Designing a minibinder against FliE

The target is the flagellar hook-basal body complex protein FliE, from the Terrabacteria group.

Target sequence: MRIDAAALTSLEPVGPQPAKQNSSTSFGDLLANALGETNRLVHRADDLATRFAAGEPLDVHQVTIAMQEASTALALTLQVRNKLVEAYQEIMRITM

Starting binder sequence: SSELAKRFKKAVEEVKKSGKPREEAEKLGQEVLEYLKKAKSLELAIELMIIFRELIEIIAENS

Co-folded model of the target and the binder:
Amino acid sequence: MRIDAAALTSLEPVGPQPAKQNSSTSFGDLLANALGETNRLVHRADDLATRFAAGEPLDVHQVTIAMQEASTALALTLQVRNKLVEAYQEIMRITM
Amino acid sequence: SSELAKRFKKAVEEVKKSGKPREEAEKLGQEVLEYLKKAKSLELAIELMIIFRELIEIIAENS
């Protein structure tokens, strides 16, 4: 199982087909799924880190991997937020 | 909160049905942006980003 964005949304590879078949709906669905997965990863990492700090006999490598996955997903989410704000501001600049 | 996101989801559907979807999406997009800047929970921020992206598409498609 891969932990990249494509693995987080489906087991099938995401090919290079922005060919506009179901583009608006498909991209929106992929984005929504990826953002939802970010929320899940953050909660999982927080749960594991809290349990580890409380003294549960967890494998520290599992905790570290979960924290790295959550951190990566959160960084991607923040980049998406920034890009959405930029896109909106550019569109509004054109319409002024 | 989830109530805010539900309100915006309904508003997006009304924008899609309006006779001026671009203008309405621009107005709603400005409101959503203000809440996105202030969102304190990851869950709310994600919901707002999904809504915001839909509004950006409406504006772009009707430009």
């Amino acid at each position: 199982m891969r932990i990249d964005a494509a693995a987080l949304t489906s087991l099938e590879p995401v090919g290079p087909q922005p060919a506009k078949q179901n583009s608006s709906t498909s991209f929106g669905d992929l984005l929504a799924n990826a953002l939802g997965e970010t929320n899940r990863l953050v909660h999982r990492a927080d749960d594991l880190a809290t349990r580890f700090a409380a003294g549960e006999p967890l494998d520290v490598h599992q905790v570290t991997i979960a924290m790295q996955e959550a951190s990566t997903a959160l960084a991607l989410t923040l980049q998406v937020r920034n890009k959405l704000v930029e896109a909106y501001q550019e569109i509004m600049r054109i319409t002024m | 909160s989830s109530e805010l996101a539900k309100r915006f989801k309904k508003a997006v559907e009304e924008v899609k049905k309006s006779g001026k979807p671009r203008e309405e999406a621009e107005k709603l997009g400005q409101e959503v942006l203000e809440y996105l800047k202030k969102a304190k929970s990851l869950e709310l921020a994600i919901e707002l980003m999904i809504i915001f992206r839909e509004l950006i598409e409406i504006i772009a498609e009707n430009s």

All structures and effects described here are computational predictions of the binding interface, not measurements.

The first variant combines L42A and E43N in helix 3 of the binder. L42 rests against target N39 and V42, and E43 hydrogen bonds to target H43. The bottom line is much poorer predicted binding, with no reliable placement on the target. Alanine gives up most of leucine's nonpolar surface, and asparagine is shorter than glutamate and uncharged, so either could be responsible. The starting design remains the parent sequence.

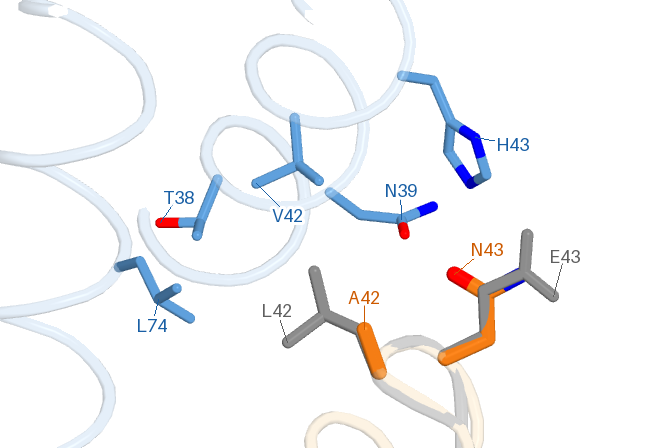
L42A and E43N overlaid on the parent's pose near target N39, V42 and H43, with old side chains in gray, new ones in orange and target residues in blue. Here and below, any dashes link polar atoms that lie close in one sampled model; the text follows the consensus of the predictions, so the two can differ.

Next come L42F and I46V. L42 touches target N39 and V42, while I46 lies against target L35 and N39. The computed result is weaker binding. F42 trades V42 for target T38, L74 and T77, V46 keeps only L35, and binder I50 loses target A32. A larger residue beside a smaller one may shift how the helix sits. Both mutations are dropped.

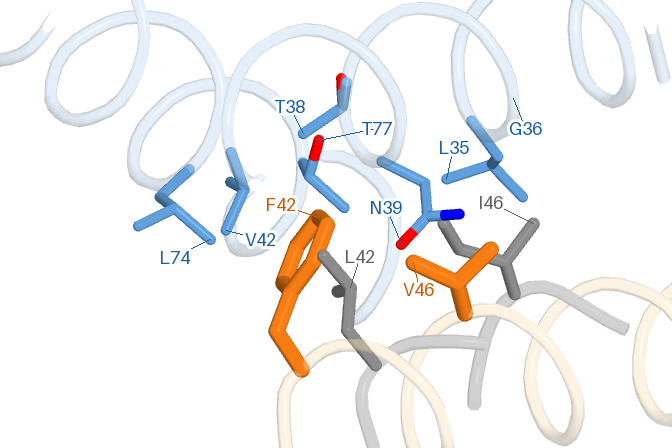
L42F and I46V with target L35, T38, N39, V42, L74 and T77.

L42V, I56M and A60S all fall in helix 3. L42 meets target N39 and V42, I56 meets target L84 and Y88, and A60 only grazes target I91. The set is predicted to be very detrimental to binding and is discarded. No dependable complex emerges. Altering hydrophobic contacts at both ends of the helix may be too disruptive, though the individual effects cannot be separated.

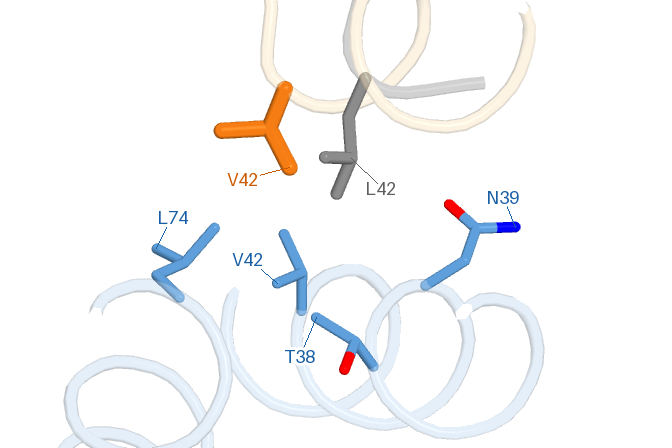
L42V with target T38, N39, V42 and L74.

R22Y and E26D move to helix 2. R22 lies against target T95, and E26 touches target M92 and shares a backbone hydrogen bond with target Y88. Relative to the parent sequence, this variant is predicted to bind much worse, and it is not kept. Its position on the target is uncertain. A rigid ring replacing flexible arginine, next to a shortened acid, may fit this end of the site poorly.

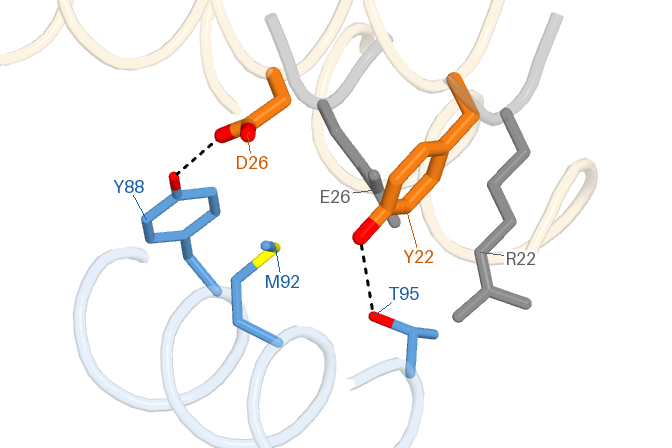
R22Y and E26D with target Y88, M92 and T95.

R22A and L42K change the residues that contact target T95 and target N39 and V42, respectively. They yield a binder predicted to grip far less firmly, so the parent sequence stands. No trustworthy pose is found. Alanine probably cannot reach T95, and lysine brings charge to a partly nonpolar patch. Every replacement of L42 so far has lost, but always alongside other mutations.

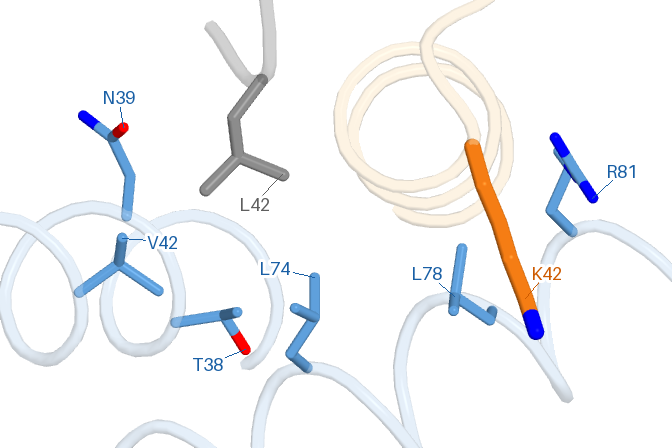
L42K overlaid on the parent's pose near target T38, N39, V42, L74, L78 and R81.

I50Y is a single mutation in helix 3, where isoleucine sits against target A32. The bottom line is much poorer predicted binding, and I50 stays. The variant has no well-defined docking position. Alanine's tiny side chain lets a partner helix come close, so there is probably too little room here for a tyrosine ring.

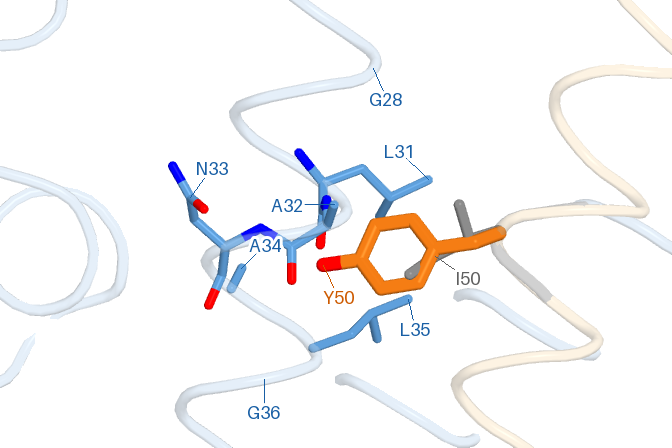
I50Y overlaid on the parent's pose near target G28, L31, A32, L35 and G36.

The next variant carries R22K, E26D and E57R. R22 touches target T95, E26 engages target Y88 and M92, and E57 has no lasting target contact. Binding is computed to be weaker, and the set is dropped. K22 retains T95 and R57 stays clear of the target. D26 keeps M92 and hydrogen bonds to Y88, though no longer through the backbone. Farther away, binder L42, I46 and M49 lose target V42, N39 and L35, respectively, while new contacts form with target T77, L35 and L31. This suggests a slightly shifted, less favorable fit.

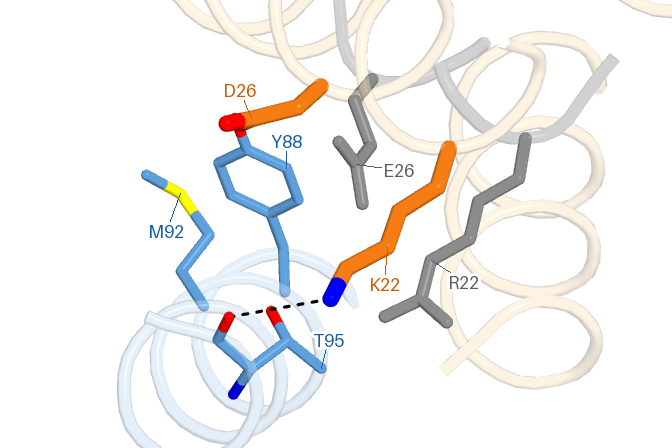
R22K and E26D with target Y88, M92 and T95.

Q30E and L36F both lie in helix 2. Q30 hydrogen bonds with target Y88, and L36 leans on target R81. The pair is expected to be highly detrimental to binding and is not retained. The complex cannot be modelled with confidence. Glutamate lacks glutamine's side-chain hydrogen bond donor, and phenylalanine may crowd R81, but neither is tested alone.

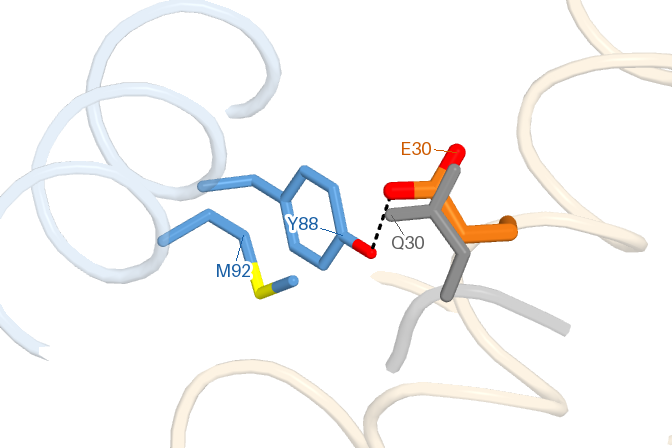
Q30E with target Y88 and M92.

I46L swaps one isomer for another at the position facing target L35 and N39. Relative to the parent sequence, it is predicted to bind worse, so I46 remains. No reliable pose is available to explain this. Since size and hydrophobicity hardly change, the site may depend on isoleucine's particular shape, which would also fit the earlier loss with valine.

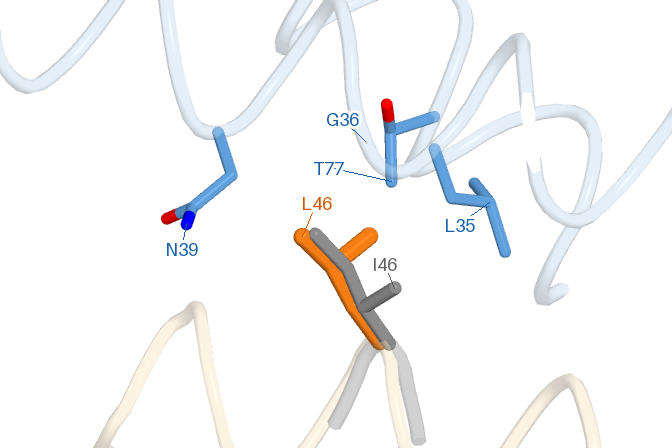
I46L with target L35, G36, N39 and T77.

E26R and E61L each replace a glutamate. E26 contacts target Y88 and M92, whereas E61 makes no persistent contact. They yield a binder expected to hold the target less firmly, and both are set aside. Its placement is unresolved. A longer, oppositely charged residue beside Y88 is a plausible cause, although an exposed leucine could also contribute.

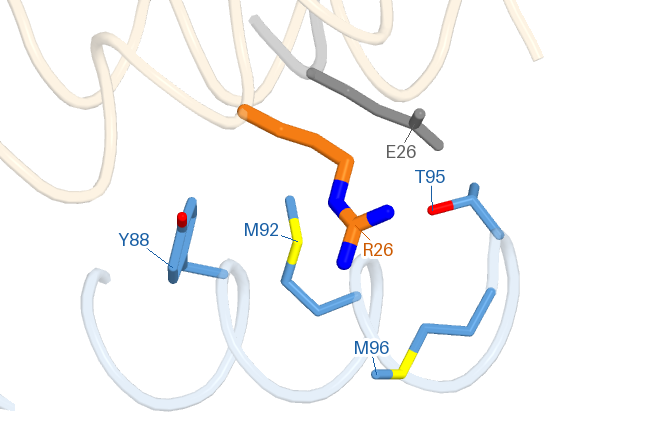
E26R with target Y88, M92, T95 and M96.

K37Y, R53Q and A60W span both binding helices. K37 has no stable target contact, R53 lies against target F27, L31 and L84, and A60 just brushes target I91. The bottom line is improved predicted binding. Y37 reaches target V85, W60 covers target K20 and I91, and Q53 keeps arginine's partners. Binder L42 also picks up target L74. The aromatic rings probably bury more nonpolar surface, and glutamine removes a charge from hydrophobic surroundings, but the credit is shared. This variant becomes the parent sequence.

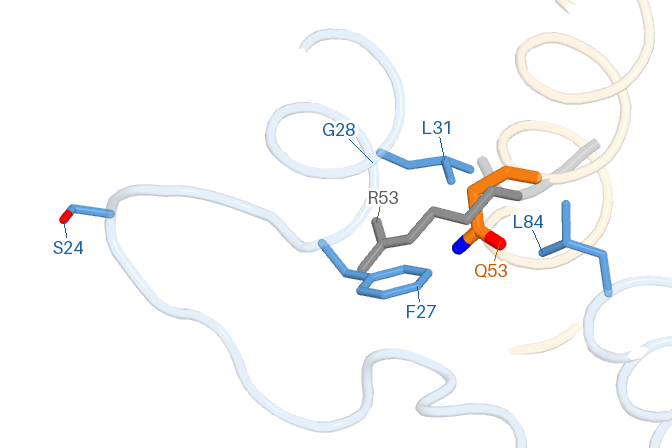
R53Q with target S24, F27, G28, L31 and L84.

A45L enlarges a helix 3 residue that makes no regular contact with the target. The computed result is much tighter binding. L45 packs against target R81, binder Y37 now touches R81 too, and binder L36 gains a backbone hydrogen bond with it. Binder L42 and Q53 let go of target L74 and L84, respectively. Leucine likely fills a gap beside arginine's long aliphatic stem and helps its neighbors close around it. A45L joins the parent sequence.

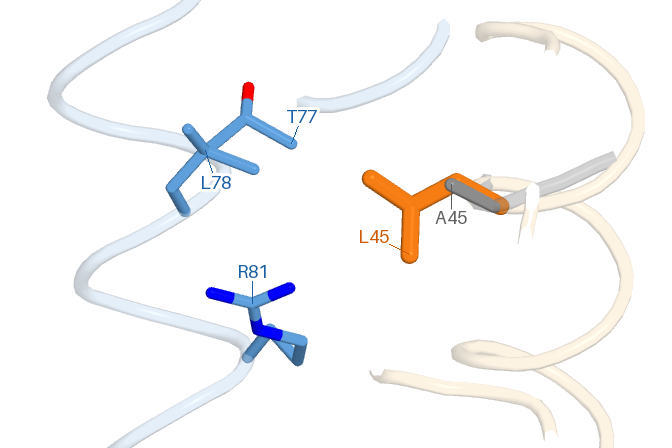
A45L with target T77, L78 and R81.

The following variant has L36A, Y37E and S63D. L36 packs and hydrogen bonds with target R81, Y37 touches target R81 and V85, and the terminal S63 scarcely reaches target T95. Together they are predicted to be very detrimental to binding, and none is kept. No credible pose results. Glutamate might seem a natural partner for arginine, but any such attraction apparently fails to offset the other changes, including the loss of nonpolar cover around R81.

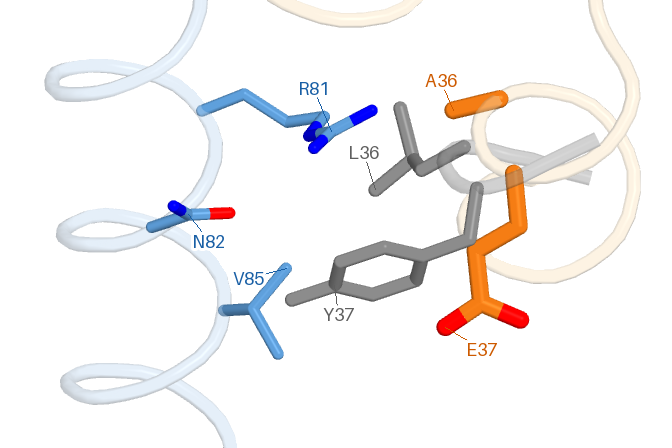
L36A and Y37E with target R81, N82 and V85.

Y37K restores the original lysine and is paired with I56A. Y37 rests on target R81 and V85, and I56 on target L84 and Y88. Relative to the parent sequence, the variant is expected to bind worse and is discarded. K37 makes no lasting contact, and A56 only skims target Y88 and I91. Binder Q30 stops packing on target Y88, although binder I50 gains target L35. Lost hydrophobic packing at both mutated sites is the likely explanation.

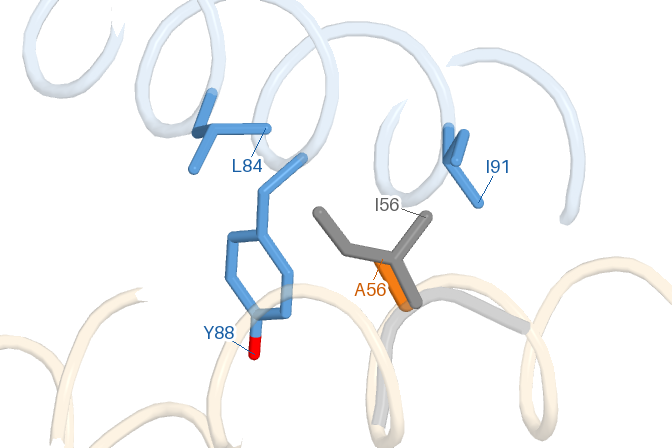
I56A with target L84, Y88 and I91.

E26D, Q30E and I56L surround target Y88. E26 and Q30 hydrogen bond with it, E26 also touches target M92, and I56 packs against Y88 and target L84. They yield a binder predicted to grip about as firmly as the parent sequence, which stays in place. D26 and E30 still hydrogen bond with Y88 and L56 keeps the same partners, while binder R22 and I59 lose target T95 and I91. These similar side chains seem tolerated here, so E26D and Q30E may not have driven the earlier losses.

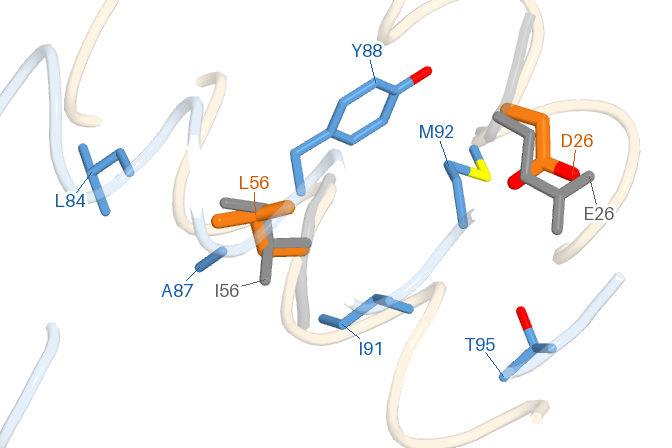
E26D and I56L with target L84, Y88, I91 and M92.

Y37K now appears with I59R. Y37 contacts target R81 and V85, and I59 contacts target Y88 and I91. The bottom line is much poorer predicted binding, and the pair is dropped. K37 hardly reaches R81, and R59 keeps I91 but loses Y88. Both mutations put positive charge where a largely nonpolar side chain was packing, which probably suits neither site.

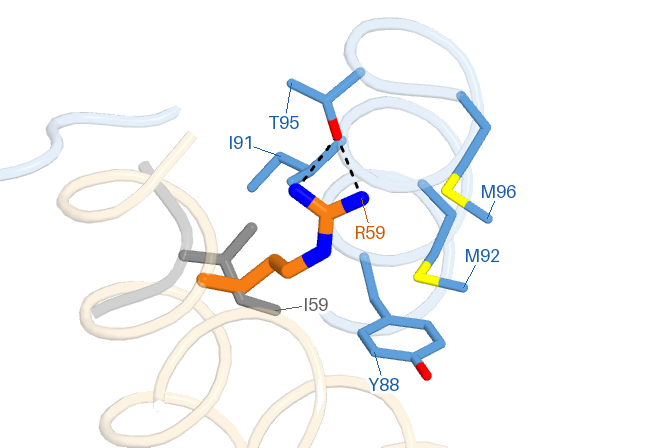
I59R with target Y88, I91, M92 and T95.

L33K is combined with I56L. In the parent sequence, L33 touches target V85, and I56 touches target L84 and Y88. Binding is computed to be tighter. K33 spans target V85 and Y88, while L56 preserves isoleucine's contacts. Lysine's long stem may lie along these residues with its charge left in solvent. I56L was part of a neutral variant earlier, which hints at a role for L33K without isolating it. Both mutations are carried forward.

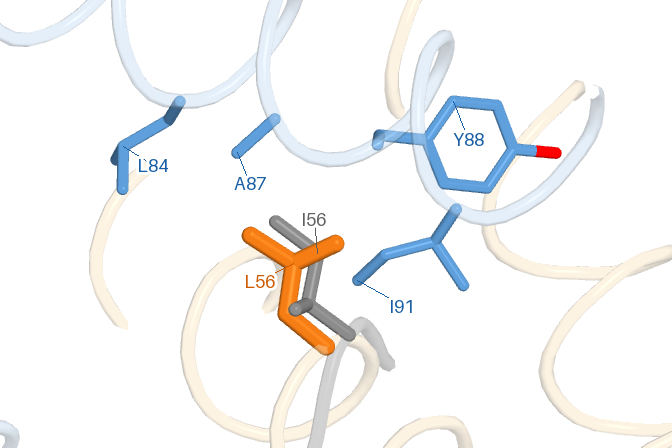
I56L with target L84, A87, Y88 and I91.

This last variant is the best overall. It carries L33K, K37Y, A45L, R53Q, I56L and A60W, has a confidently modelled interface, and is predicted to bind far better than the starting design.

Final binder sequence: SSELAKRFKKAVEEVKKSGKPREEAEKLGQEVKEYLYKAKSLELLIELMIIFQELLEIIWENS

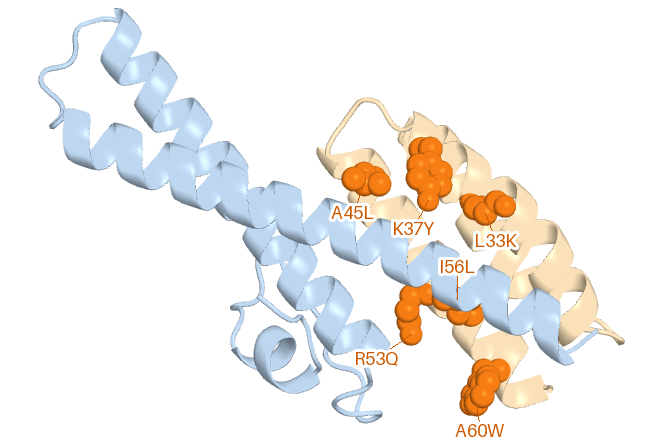
The final complex, with the target in pale blue, the binder in pale orange and side chains that differ from the start as orange spheres.

The predictions favor a binder that lays mostly nonpolar side chains along FliE's helices. Around target R81 and V85, they favor leucine at binder positions 36 and 45 and tyrosine at 37. A45L is the only gain traced to one mutation, although L45 is not among the final model's steady contacts. Target Y88 is the other hub, with hydrogen bonds from binder E26 and Q30 and packing from K33, F52, L56 and I59. Binder M49 and F52, never varied, cover target L84 and its neighbors. At one end, binder R22 meets target T95 and W60 meets I91. Toward the other, neutral Q53 meets target L31, aliphatic L42, I46 and I50 fit the stretch from target A32 to V42, and E43 hydrogen bonds to target H43.

The predictions disfavor tyrosine at binder position 50 and even leucine at 46. With less certainty, because the mutations came in groups, they also argue against replacing L42, shrinking 36 or 56 to alanine, and placing charge at 37 or 59.